Q: What is the starting design, and how does it sit on its target?

A: The target is threonyl-tRNA synthetase from Actinomycetes, possibly a single domain of it.

Target: MSNPIGYADRPGFHRSAAAWLAPTQLVILPISGTELPNAAALARRCARLGLRAQVVGPDRGGLGARIREARPVPYQAVIGAREASADHVAPRLRDGCRLDPQPVSDVIDRISALIAAHSTELWTDATS

Starting minibinder: PISEAEFEEIVAADPELAARVQAKMERDDLTLAEVWDEFDAGSGDDSDEFQEIKRLVLREIRAR

Folding the sequences together gives this model.
Amino acid sequence: MSNPIGYADRPGFHRSAAAWLAPTQLVILPISGTELPNAAALARRCARLGLRAQVVGPDRGGLGARIREARPVPYQAVIGAREASADHVAPRLRDGCRLDPQPVSDVIDRISALIAAHSTELWTDATS
Amino acid sequence: PISEAEFEEIVAADPELAARVQAKMERDDLTLAEVWDEFDAGSGDDSDEFQEIKRLVLREIRAR
Repeated sequence: MSNPIGYADRPGFHRSAAAWLAPTQLVILPISGTELPNAAALARRCARLGLRAQVVGPDRGGLGARIREARPVPYQAVIGAREASADHVAPRLRDGCRLDPQPVSDVIDRISALIAAHSTELWTDATS
Repeated sequence: PISEAEFEEIVAADPELAARVQAKMERDDLTLAEVWDEFDAGSGDDSDEFQEIKRLVLREIRAR
């Protein structure tokens, strides 16, 4: 349909948009319908922090297909059964890096801080 | 119904199944644990590749 963010109107923007400029900054990927409540809760917290997040559930296809479709998005957060039970997410970065499962609060706080700082790196350790 | 450990054991014991699971992990950029979660929960992947994995796992269960 329409391109509501003008994506096609700015050559190069859609491929390399900095995380703070991306129309969707985080895609939340519950593996199954069982993890949908955890995904919804994470999306609400992102909204309160001003982080532009979208839940892409299993109705949109298998996990691999959803990951491939979300490749332009700076961050992805995968929530499987183990993550949901521990209130963790498994972050994935647009550069292909897959991070270990970590507490939801740590992940969204780090992403929010990097975006606020206009960091050119997608991820940094707390000590660096 | 099987456990994650039984799934992993079945996959490891059958070279054809192991190859197909490895190919899915590489194609989809998934860990074995994520493939197990898809298998156990019956989530979204309706591909022929995944249906064959399911068929081979069921065959191994019946053979035991």

The binder mainly uses its second and third helices and the loop between them. Its acidic side chains pair with the target's R68, R82, R92 and R98, while other contacts cover the target's I31 and L63. All structures and binding outcomes here are computed, not measured. Each trial is compared with the parent sequence, the best binder so far.

Q: Binder D37 rests against target I31, near the like-charged E83, and binder D45 grazes target G61 and G62. Should D37G+D45Y bind worse than the parent sequence?

A: Yes, it is predicted to bind far worse. G37 hardly reaches target I31, and Y45 only brushes the surface. Glycine may cost packing and helix stability, but neither substitution is isolated.

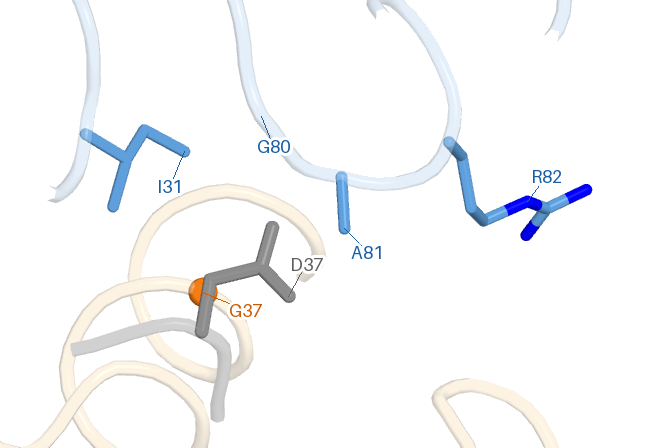
D37G near target I31, G80, A81 and R82, with the old side chain gray, the new one orange and target residues blue. Dashes in these pictures mark polar contacts in a single prediction; the text follows the consensus of the predictions, so the two can differ.

Q: Binder D28 lies against target G64 and forms a salt bridge with R68. Does D28H strengthen binding?

A: No, predicted binding weakens. Histidine keeps the G64 contact but offers R68 only a hydrogen bond, suggesting that the negative charge matters.

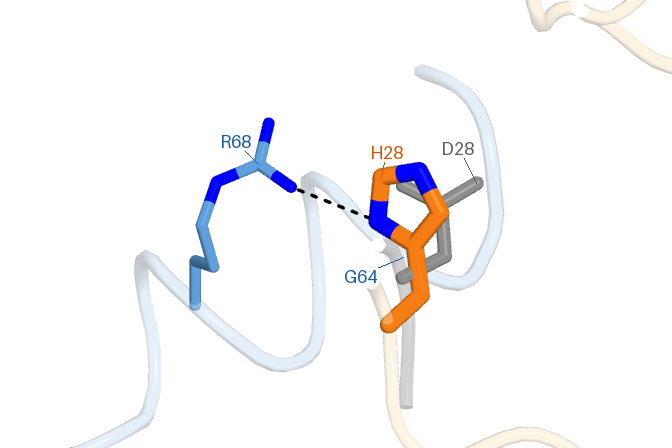
D28H beside target G64 and R68.

Q: Binder E4 pairs with target R82, while binder E38 touches target L63 and hydrogen-bonds to its backbone. How does E4R+E38N compare?

A: It is expected to bind much more weakly, and no reliable pose emerges. Arginine could repel target R82, or the shorter asparagine could fall short of L63.

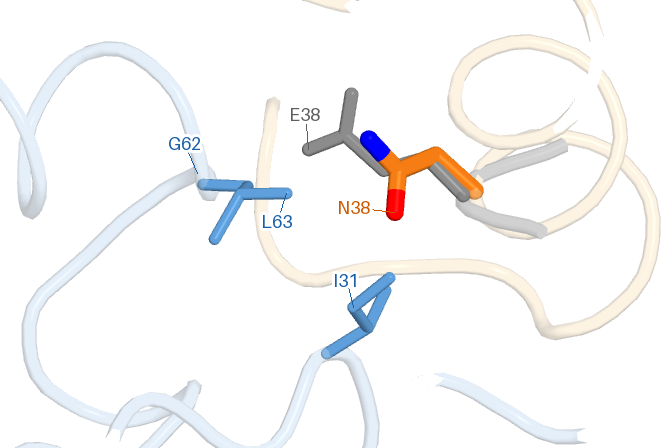
E38N laid onto the earlier pose, near target I31, G62 and L63.

Q: Is D28R, replacing the binder's partner for target R68, an improvement?

A: No, it is a large predicted step backward, with no dependable pose. Facing R68 with another positive charge is plausibly worse than histidine's mere loss of the salt bridge.

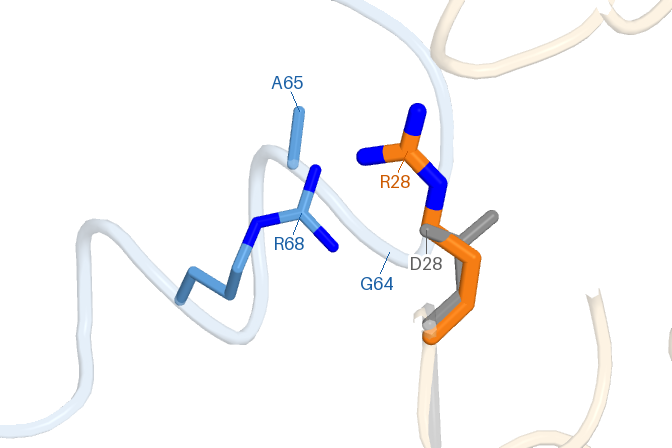
D28R laid onto the earlier pose, near target G64, A65 and R68.

Q: Binder E34 touches target L63 and forms a salt bridge with R92. Should E34F bind worse?

A: No, it should bind better, by prediction, and it joins the parent sequence. The ring nestles against target I31, V78, E83 and A90. Filling this largely nonpolar pocket apparently outweighs the lost salt bridge.

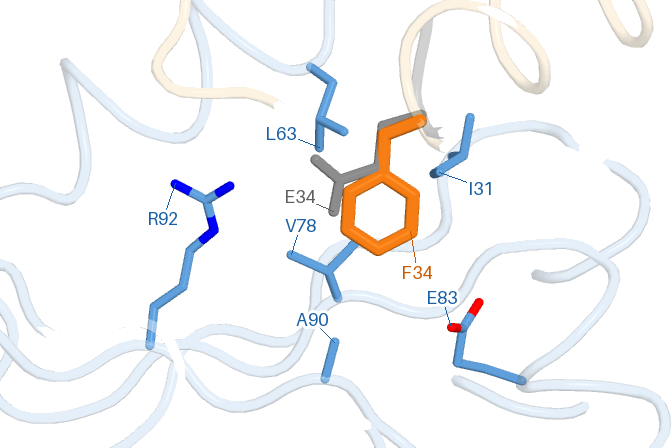
E34F among target I31, L63, V78, E83, A90 and R92.

Q: Binder R27 makes a backbone hydrogen bond to target R68, and their positive charges now sit close together. Does R27Y strengthen the hold?

A: Yes, modelled binding strengthens, and Y27 is carried forward. Tyrosine keeps the hydrogen bond and lies against R68. It probably helps by replacing repulsion with a flat ring, a good partner for arginine.

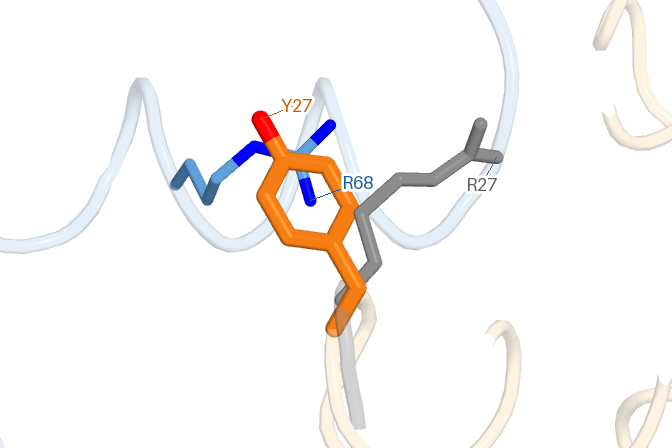
R27Y beside target R68.

Q: With binder Y27 resting on target R68, how does Y27I compare?

A: Predicted binding is far weaker, and the pose becomes uncertain. A branched aliphatic side chain probably cannot reproduce the ring's contact with arginine.

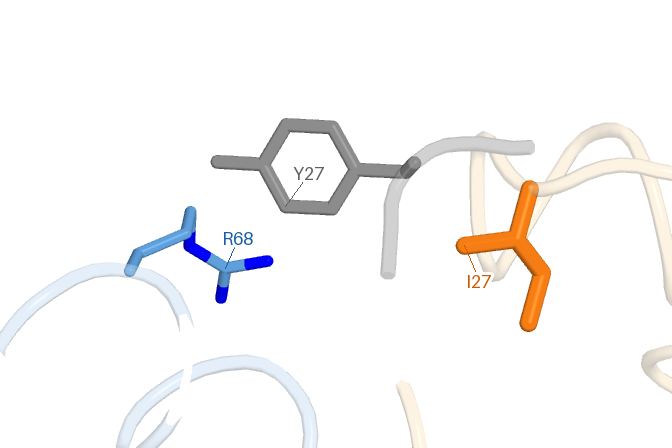
Y27I laid onto the earlier pose, beside target R68.

Q: Binder D29, in the loop, forms salt bridges with target R92 and R98 and a backbone hydrogen bond to R92. Is D29N an improvement?

A: No, it is a large computed setback. Asparagine keeps the backbone bond and hydrogen-bonds to R98, but the salt bridges vanish. With the shape so similar, charge is the likely cause.

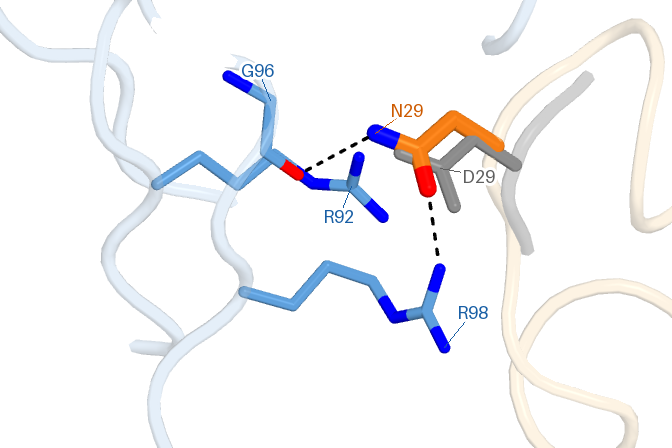
D29N near target R92, G96 and R98.

Q: Should D29R, at that same salt-bridging position, bind worse?

A: Yes, far worse in the prediction. The new arginine sits near target R71 and R92, presumably repelling them. Binder Y27 and G44 also lose their backbone bonds to target R68 and G62.

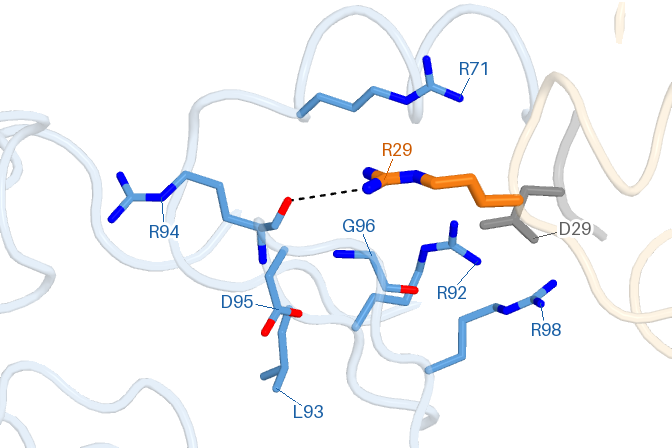
D29R near target R71, R92, G96 and R98.

Q: Binder A33, in the third helix, has no steady target contact. Does A33V strengthen binding?

A: No, computed binding falls sharply. Valine only grazes target R82, so the contacts do not explain this. Its poor fit to helices may contribute.

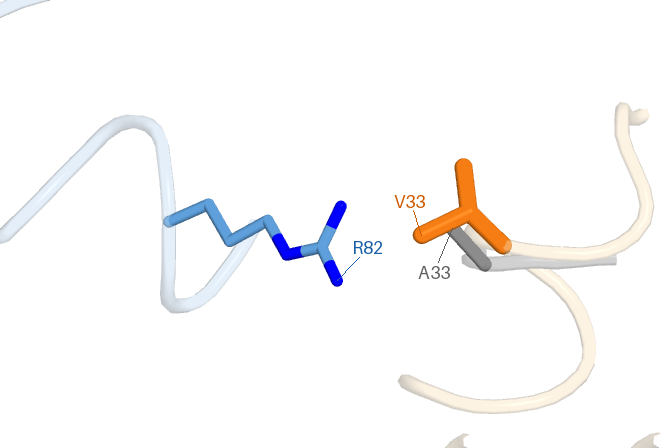
A33V beside target R82.

Q: How does Y27L, replacing the binder's ring against target R68, compare?

A: It is predicted to bind much more weakly, without a trustworthy pose. Leucine suits helices better than isoleucine yet fares similarly, suggesting that hydrophobicity alone is insufficient here.

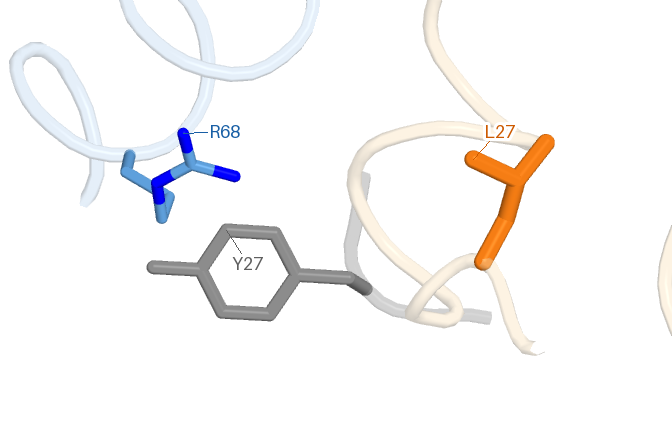
Y27L laid onto the earlier pose, beside target R68.

Q: Binder F34 contacts target I31, V78, E83 and A90. Is F34V an improvement?

A: No, the prediction is far worse. Valine only skims target I31 and L63, and binder G44 loses its bond to target G62. Valine seems too small to fill the pocket.

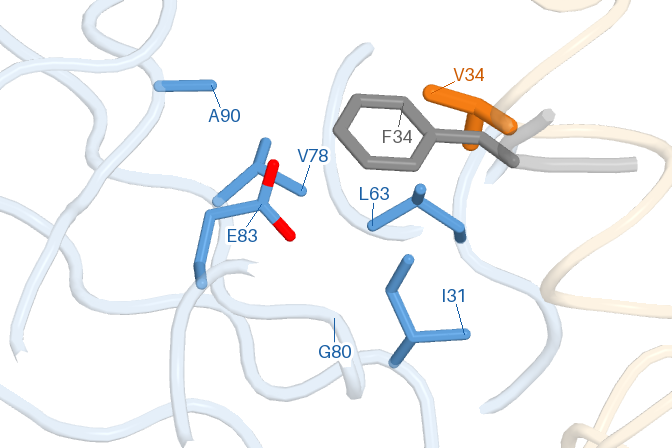
F34V among target I31, L63, V78, G80, E83 and A90.

Q: Binder E4 pairs with target R82, and binder A41 grazes target S32. Should E4D+A41Q bind worse?

A: Yes, it is expected to bind far worse, with no settled pose. Glutamine might crowd the interface or aspartate might reach poorly, but their effects cannot be separated.

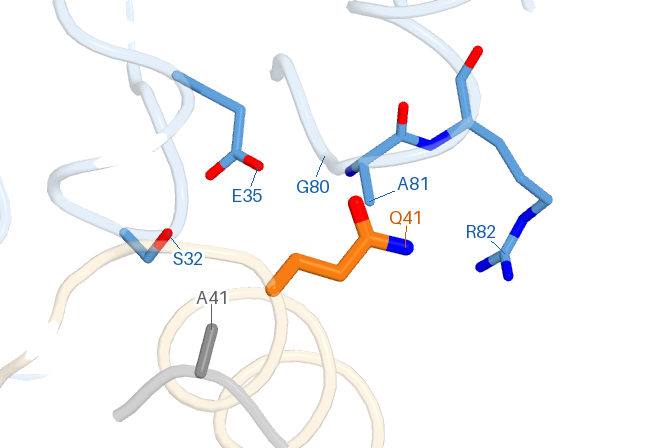
A41Q laid onto the earlier pose, near target S32, E35 and R82.

Q: Binder A33 lacks a steady contact, while binder D45 now rests on target G62. Does A33V+D45A strengthen binding?

A: No, predicted binding is much weaker and the pose unreliable. A33V alone already causes a large drop, so this says little about D45A.

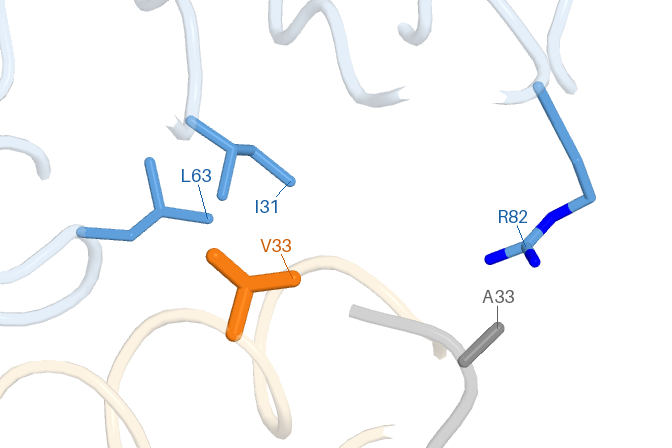
A33V laid onto the earlier pose, near target I31, L63 and R82.

Q: Binder L30 sits against target L63, and A33 still has no regular partner. How does L30M+A33Q compare?

A: It binds far more weakly in the prediction. M30 keeps the L63 contact and Q33 hydrogen-bonds to target R82 and E83, but binder G44 loses its bond to target G62. The new bonds may come with a less favorable fit, though which substitution is responsible is unclear.

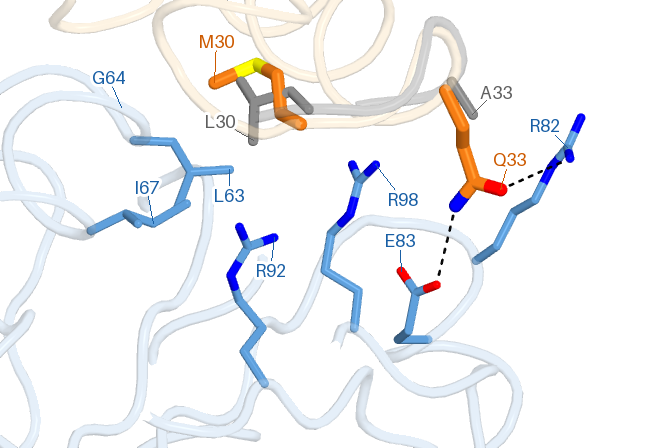
L30M+A33Q near target L63, I67, R82 and E83.

Q: Is D29Q, replacing the binder's salt bridges to target R92 and R98, an improvement?

A: No, it is a large predicted decline. Hydrogen bonds to both arginines form, but the salt bridges and binder G44's bond disappear. As with asparagine, neutral polarity seems a poor replacement for charge.

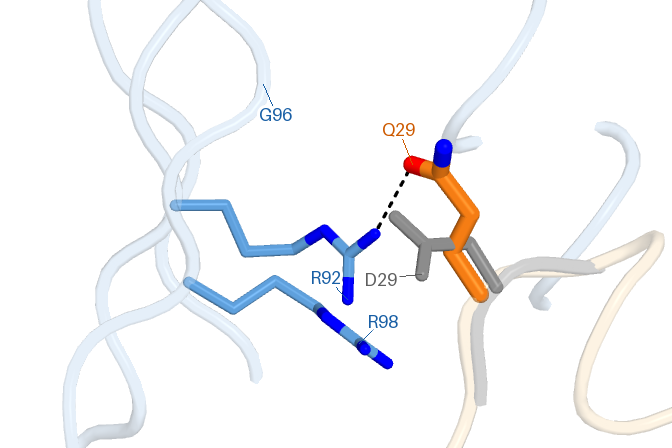
D29Q near target R92, G96 and R98.

Q: Binder L30 touches target L63, and F34 occupies the pocket by target I31 and V78. Should L30I+F34W bind worse?

A: No, it is predicted to bind better, and both substitutions enter the parent sequence. I30 keeps the L63 contact. W34 retains phenylalanine's contacts, reaches target L63 and hydrogen-bonds to E83, while binder D37 gains a bond to target A81's backbone. A fuller pocket is a plausible reason, but neither substitution can be credited alone.

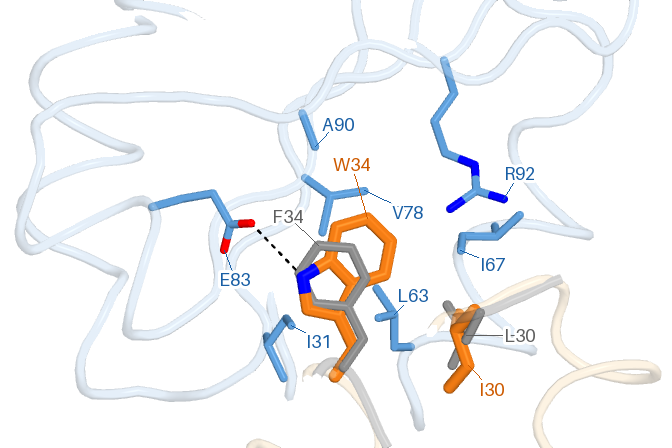
L30I+F34W among target I31, L63, V78, E83 and A90.

Q: Binder D45 rests on target G62. Does D45N strengthen binding?

A: No, modelled binding weakens. Asparagine only brushes the target from P58 to G62, and binder G44 loses its backbone bond to G62. Aspartate may help position this binder loop.

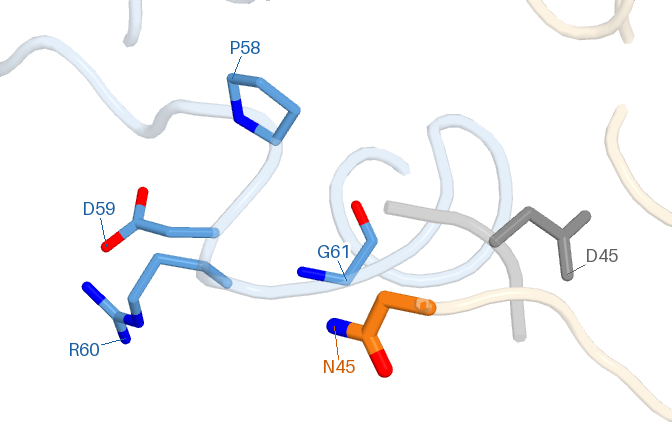
D45N near target P58, D59, R60 and G61, with the old binder laid onto the new pose.

Q: Binder E4 forms a salt bridge with target R82. How does E4Y compare?

A: Predicted binding is about the same, so the parent sequence keeps E4. Tyrosine lies against R82, perhaps making up for the lost salt bridge.

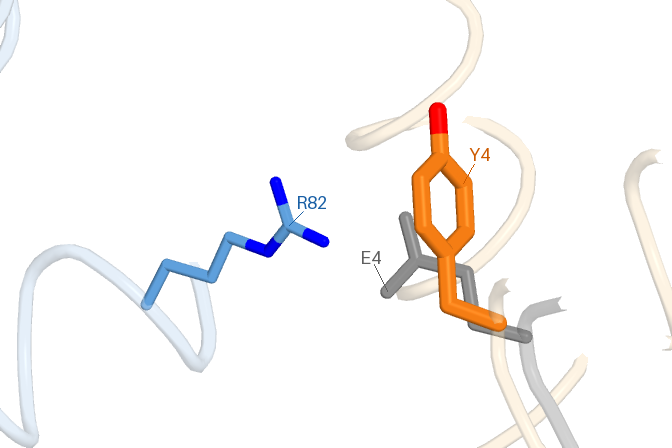
E4Y beside target R82.

Q: Which design comes out best overall?

A: The one carrying R27Y+L30I+E34W. It is predicted to bind far better than the start, with a confidently modelled interface.

Final binder: PISEAEFEEIVAADPELAARVQAKMEYDDITLAWVWDEFDAGSGDDSDEFQEIKRLVLREIRAR

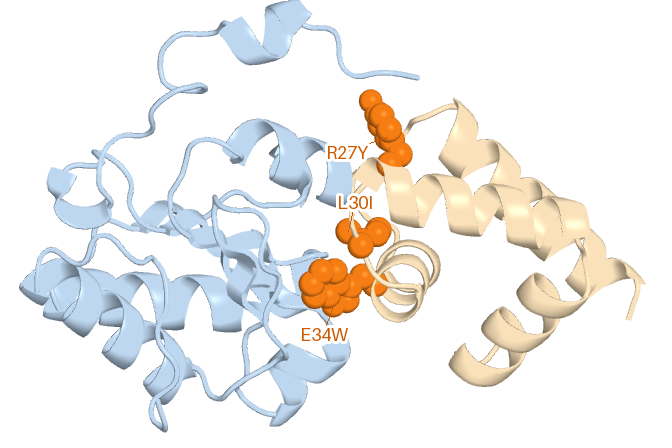
The final complex, with the target pale blue, the binder pale orange and side chains that differ from the start as orange spheres.

Q: What does this target want from a binder?

A: The predictions favor a large aromatic at binder position 34, filling the pocket formed by target I31, L63, V78, E83 and A90, with a nonpolar residue at 30 against L63. They favor tyrosine at 27 and aspartate at 28 for target R68, and aspartate at 29 for target R92 and R98. Aspartate is also preferred at binder position 45, beside G44's backbone bond to target G62, while position 4 accepts glutamate or tyrosine.

They disfavor neutral or positive replacements at binder positions 28 and 29, branched aliphatics at 27, and valine at 33 or 34. Binder D37, E38 and A41 change only in paired substitutions that fare poorly, so keeping them is prudent, though their individual importance is unresolved.